# Editing an antibody Fv against a nuclear transport factor 2 family protein

The target was a nuclear transport factor 2 family protein from Bacteroides thetaiotaomicron.

Target sequence: MAMDNMESNKDEISRCYFELYRCMIKKDTKGLERLLDEKFMLVHMTGMKQSKREFLRCIADSILNYYSCDDTRQSITIDGEKAHCTGKSKVNAAVFGGLQHTWNLQLDIDFRKENGHWLITKARASNLKSGI

Starting design: VH: EVQLQQSGPELVKPGASVKISCKASGYTFTDQYMNWVKQSHGKSLEWIGDINLDIDKISYNQKFKARATLTVDKSSSTAYMELRSLTSEDSAVYYCVKDLRGKDSGTGRIVWGTGTTVTVSS VL: DIVMTQSPASLAVSLGQRATISCRASKSLIEYDFTLLHWYQQKPGQPPKLLIYLASFLASGVPVRFSGSGSGTDFTLNIHPVEEEDVATYYCQHRYYGSSTFGSGTKLEIK

All structures and binding outcomes described here were predicted by computer rather than measured.

## The heavy-chain loops and their light-chain partners

Step 1 combined H:D54R, H:G106D and L:Y96N (H: and L: mark the binder's heavy and light chains, target residues have no prefix, and each chain is numbered sequentially). H:D54 had hydrogen-bonded to S62, the H:G106 backbone had bonded to H101 and T102, and L:Y96 had rested on F96. Relative to the starting design, the variant was predicted to bind far worse, so the start remained the working design. No reliable pose emerged, though losing a flexible glycine may have strained the backbone bonds.

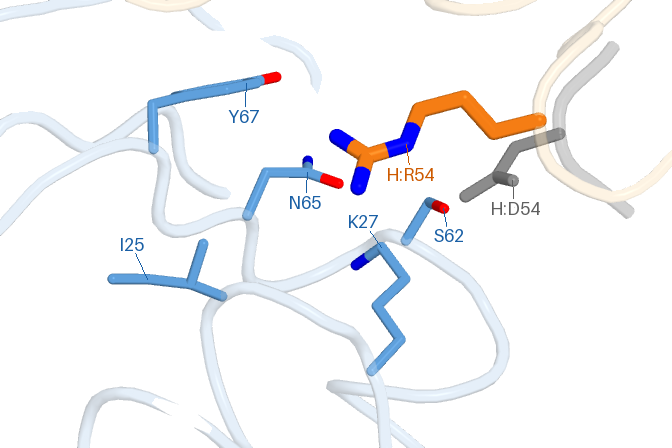
H:D54R is shown with the old side chain in gray, the new one in orange, and target residues including K27, S62 and N65 in blue. In every panel, a dashed line is a polar contact in that particular model; the text goes by what most predictions agree on, which may be fewer bonds.

Step 2 made H:Q32R and H:S105T, where both old residues had grazed Q100 and the serine also T102. When these entered the working design, predicted binding declined. The complex could not be modelled with confidence, and such faint original contacts did not explain the loss.

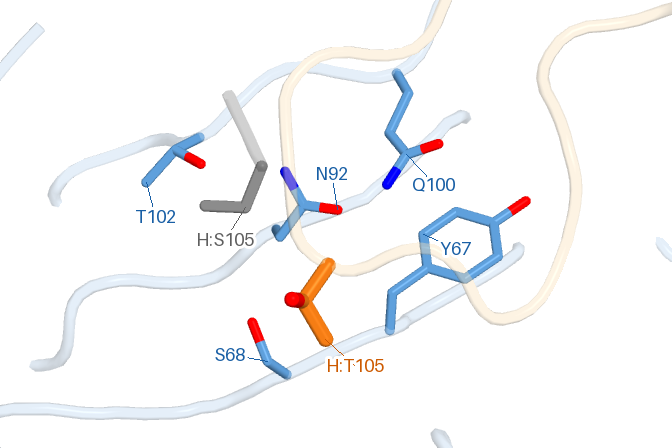
H:S105T is overlaid on the earlier pose near target N92, Q100 and T102.

Step 3 paired H:Q32W, at the edge of Q100, with L:Y96G, which removed the ring lying against F96. For this variant, binding probably deteriorated sharply. With its placement uncertain, neither the added bulk nor the missing ring could be blamed.

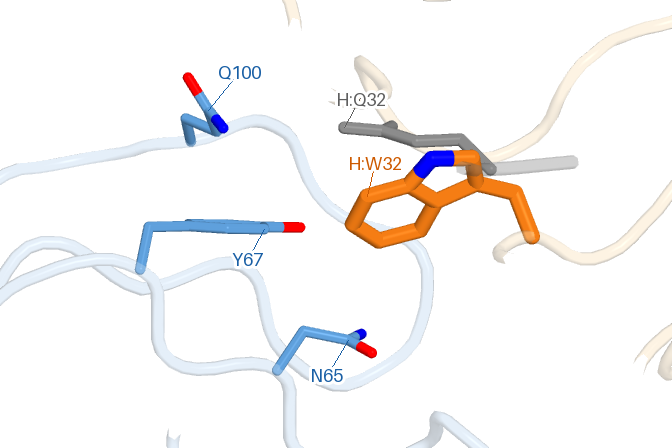
H:Q32W appears with target N65, Y67 and Q100.

## Around L99, H101 and W103

Step 4 introduced H:Y33T and L:H38K. The tyrosine had brushed D61 and S62, while the histidine had leaned on L99. Compared with the working design, the pair was predicted to bind much more weakly. No dependable structure resulted, but a charged lysine may have been a poor neighbour for the hydrophobic L99.

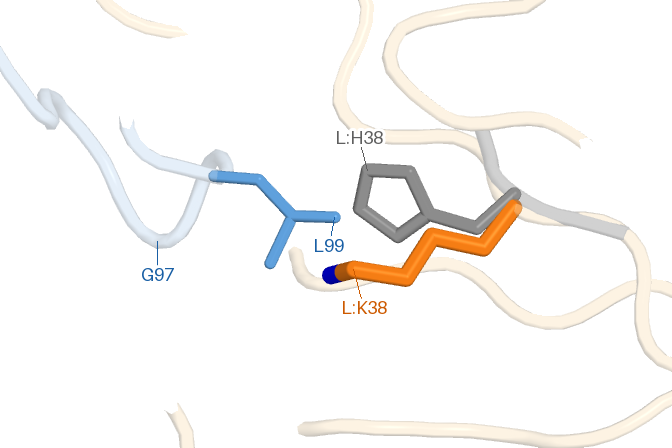
L:H38K is overlaid on the earlier pose beside target G97 and L99.

Step 5 made L:Y53E and L:L54V. The framework residue L:Y53 had covered L99 and H101 and hydrogen-bonded to the latter, and L:L54 in CDR-L2 had sat against H101 and W103. With both edits in place, predicted binding fell steeply. The new contacts were unresolved, although two smaller side chains, one charged, would plausibly cover this patch less well.

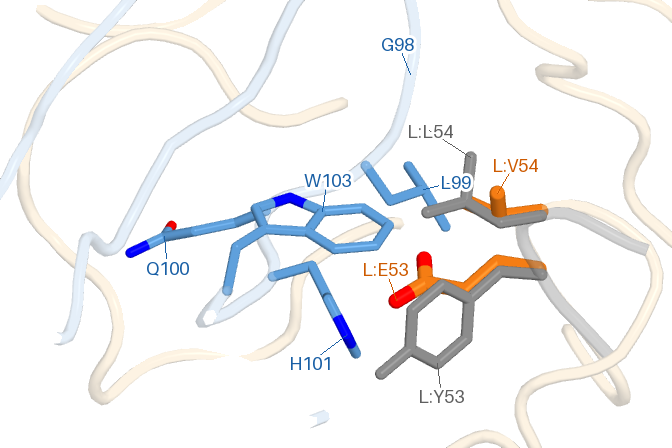
L:Y53E and L:L54V are overlaid on the earlier pose near target L99, H101 and W103.

## The F96 patch and the T102 backbone

Step 6 joined H:S105N, on the fringe of Q100 and T102, to L:Y32H in CDR-L1, where the tyrosine had nestled against H44, M48 and F96. For this variant, binding probably weakened. There was no trustworthy pose, but the more polar histidine may have suited that largely hydrophobic surface poorly.

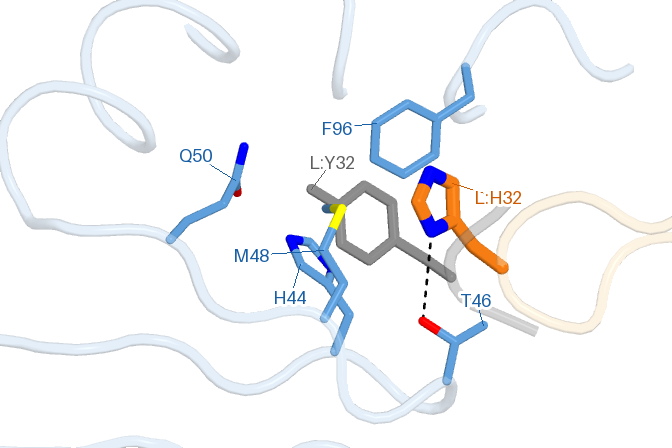
L:Y32H is shown among target H44, M48 and F96.

Step 7 tried H:Q32W again, now with H:G106N in CDR-H3. The glutamine had only skimmed Q100, whereas the glycine's backbone had bonded to H101 and T102. Against the working design, the variant was expected to bind far worse. Its pose was uncertain. Both replacements of H:G106 had accompanied large losses, suggesting that the loop needed glycine's freedom to bend, though neither was tested alone.

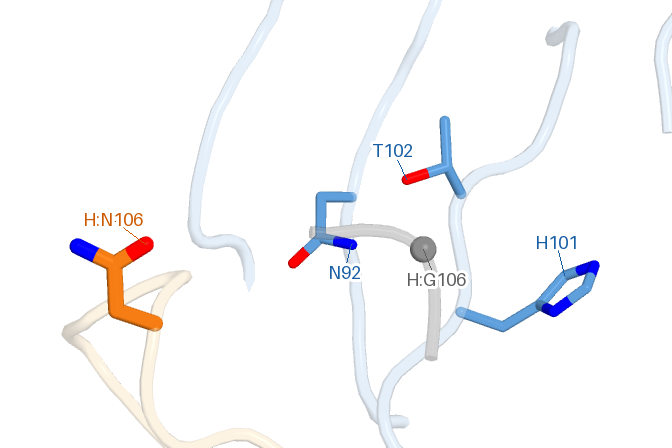
H:G106N is overlaid on the earlier pose beside target N92, H101 and T102.

Step 8 combined H:I55P, L:E31V and L:L36K. H:I55 had pressed against D61, both light-chain residues had lightly touched F96, and L:L36 had also grazed G98. When the three were introduced, computed binding dropped heavily. No clear pose was found. Proline might have distorted CDR-H2, or lysine might have brought an unwelcome charge near F96.

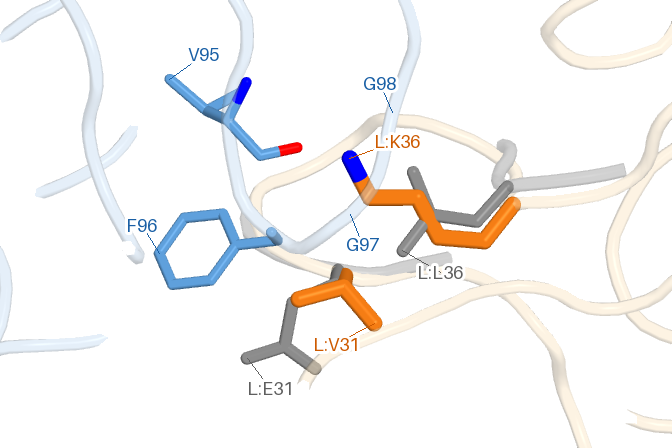
L:L36K and L:E31V are overlaid on the earlier pose along target V95 to G98.

Step 9 made H:D54E, L:Y32F and L:Y96S. The aspartate had bonded to S62, L:Y32 had contacted H44, M48 and F96, and L:Y96 had also met F96. For this variant, binding probably stayed about the same, and the edits were not kept.

H:E54 lost the S62 bond and merely brushed K27, while L:S96 skimmed F96 and G97. L:F32 kept the tyrosine's partners and added a backbone hydrogen bond to T46, and L:F34 gained contact with F96. The S62 bond, the L:Y32 hydroxyl and the L:Y96 ring therefore seemed dispensable, although gains could have masked losses.

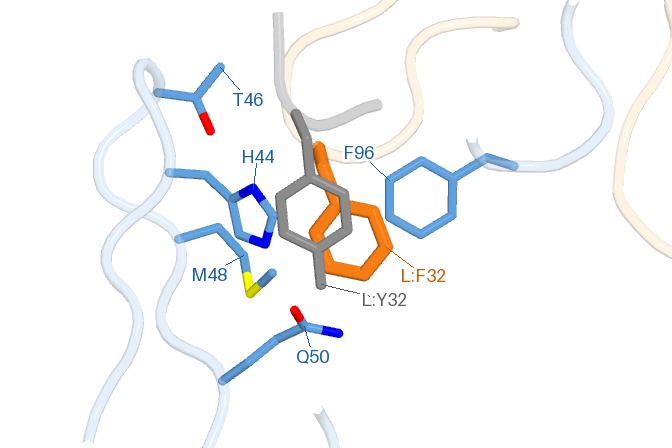
L:Y32F is shown with target H44, T46, M48 and F96.

## CDR-L2 and CDR-L3

Step 10 paired L:L54N with L:Y96I, replacing the leucine against H101 and W103 and the tyrosine against F96. Relative to the working design, the pair probably bound worse. The model gave no firm placement, but a polar asparagine was likely a poor substitute for leucine beside the W103 ring.

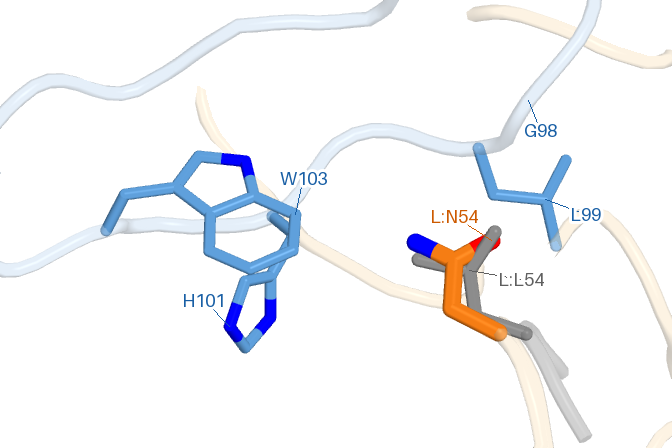
L:L54N appears near target L99, H101 and W103.

Step 11 changed three aromatic residues through L:Y32T, L:F57Y and L:Y97R. L:Y32 had lain against H44, M48 and F96, L:F57 against H101, and L:Y97 against I63 and F96. Once these edits were made, predicted binding declined sharply. The geometry was unresolved, though putting polar and charged groups around F96 was a plausible cause.

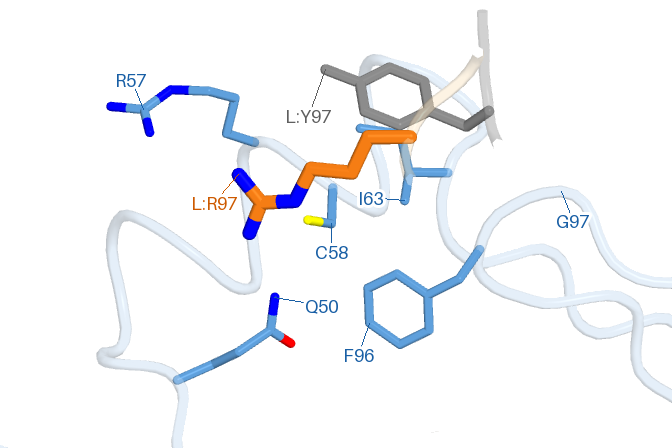
L:Y97R is shown with target R57, I63 and F96.

Step 12 combined H:S105V, L:L54E and L:F57Y. The serine had grazed Q100 and T102, the leucine had met H101 and W103, and the phenylalanine had rested on H101. For this variant, binding probably deteriorated greatly. No pose was convincing, but burying a glutamate beside W103 could have been costly.

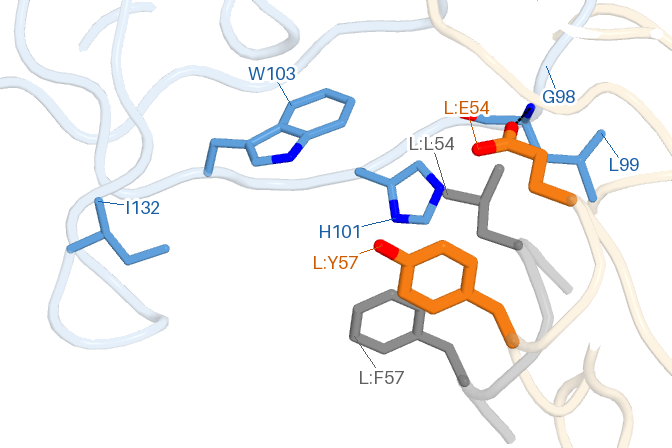
L:L54E and L:F57Y appear beside target L99, H101 and W103.

## CDR-H3 and the light-chain loops

Step 13 made H:D99I and L:Y32L. The aspartate in CDR-H3 had only just reached the target's L99, and the tyrosine had sat against H44, M48 and F96. Compared with the working design, the variant was predicted to bind far better, and it became the new working design.

H:I99 touched G97 and L99 only lightly, and L:L32 had no consistent target contact. Elsewhere, H:Y33 settled onto G97 and the backbones of H:G102 and H:K103 hydrogen-bonded to Q100, while L:H38 lost its packing against L99. Removing a charge near L99 may have let CDR-H3 sit more snugly, but the two edits could not be credited separately.

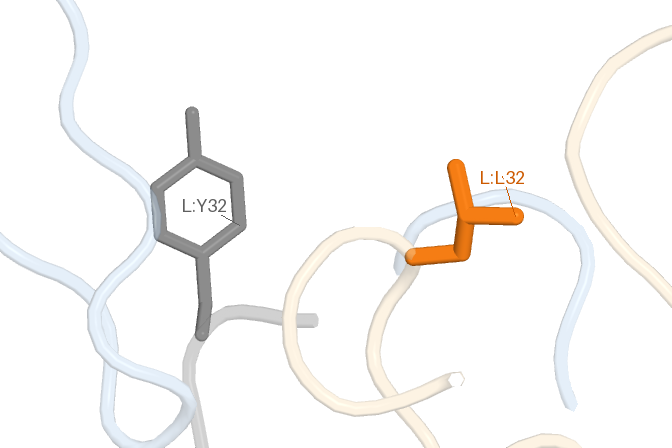
L:Y32L is shown with the old binder overlaid on the new pose and no target residue close enough to draw.

Step 14 introduced H:D54L, L:Y96D and L:Y97W. In the working design, H:D54 lay against S62 and L:Y96 against F96, while L:Y97 contacted I63 and F96 and shared a backbone hydrogen bond with F96. When these edits were added, predicted binding improved, and all three were carried forward.

H:L54 just brushed S62 and N65, and L:D96 grazed F96. L:W97 now rested on D61 and I63, and L:L54 gained contact with V95. The broad tryptophan ring may have offered a better fit at I63, although no variant isolated its effect.

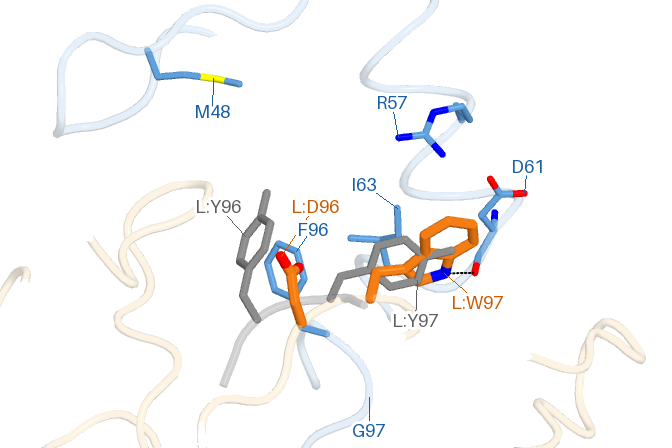
L:Y97W and L:Y96D are shown with target D61, I63 and F96.

Step 15 made H:I110R, L:L54I and L:F57V. H:I110 had leaned on L99, L:L54 on V95 and W103, and L:F57 on H101, W103 and S130. For this variant, binding probably became far weaker, and the edits were dropped. The binder took a different pose, with H:R110 grazing D61, L:I54 against F96 and L:V57 just reaching it. A charge beside L99 and less coverage of W103 may have undermined the earlier arrangement.

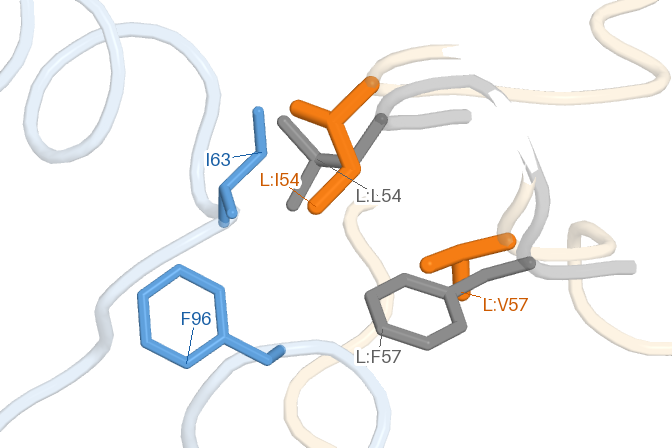
L:L54I and L:F57V appear near target I63 and F96, with the old binder overlaid on the new pose.

Step 16 paired L:F34L with L:F57D. The first phenylalanine had contacted V95, W103 and L128, and the second H101, W103 and S130. Relative to the working design, the pair was predicted to bind far worse and was not kept. No reliable pose emerged, but removing two rings from around W103 probably cost hydrophobic packing.

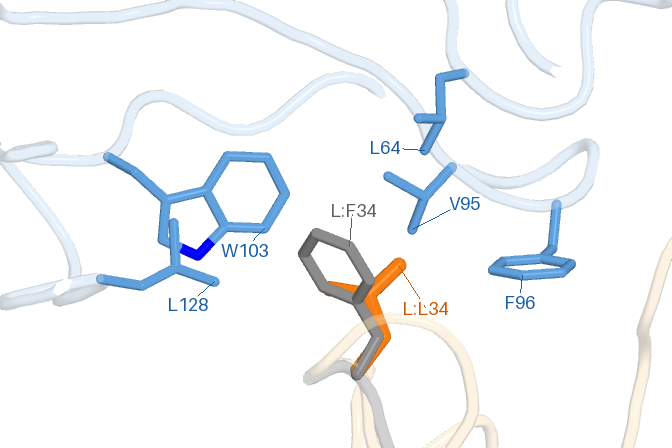
L:F34L is overlaid on the earlier pose near target V95, W103 and L128.

## The whole interface

The best design came from step 14 and carried H:D54L, H:D99I, L:Y32L, L:Y96D and L:Y97W. It was predicted to bind far better than the start, with a confidently modelled interface.

Final design: VH: EVQLQQSGPELVKPGASVKISCKASGYTFTDQYMNWVKQSHGKSLEWIGDINLLIDKISYNQKFKARATLTVDKSSSTAYMELRSLTSEDSAVYYCVKILRGKDSGTGRIVWGTGTTVTVSS VL: DIVMTQSPASLAVSLGQRATISCRASKSLIELDFTLLHWYQQKPGQPPKLLIYLASFLASGVPVRFSGSGSGTDFTLNIHPVEEEDVATYYCQHRDWGSSTFGSGTKLEIK

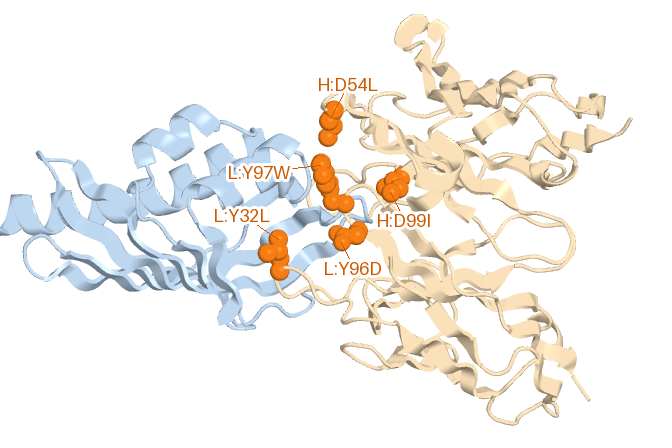
The final complex is shown with the target in pale blue, the binder in pale orange, and side chains that differ from the start as orange spheres.

The predictions favored hydrophobic cover along the target's V95 to W103 stretch. That meant aromatic rings at L:F34 and L:F57 and leucine at L:L54 around W103, with L:L50, L:Y53 and H:I110 against L99. A nonpolar side chain suited light-chain position 32, whose leucine met H44, M48, Q50, L64 and F96 in the final model. A large ring suited L:W97 beside D61 and I63, and an uncharged isoleucine suited H:I99. Heavy-chain position 54 and light-chain position 96 accepted quite different side chains.

Hydrogen bonds completed the modelled interface. L:D33 bonded to H44, M45 and T46, L:R95 to the backbone of F96 and G97, and the CDR-H3 backbone to N92, Q100 and T102.

Because edits always came in groups, the warnings remained inferences. The predictions disfavored new charges facing L99 or W103, polar replacements at light-chain position 32, and any of the tested substitutions for L:L54, L:F57 or H:G106. They favored a binder that kept its hydrophobic contacts intact and left CDR-H3 free to bond through its backbone.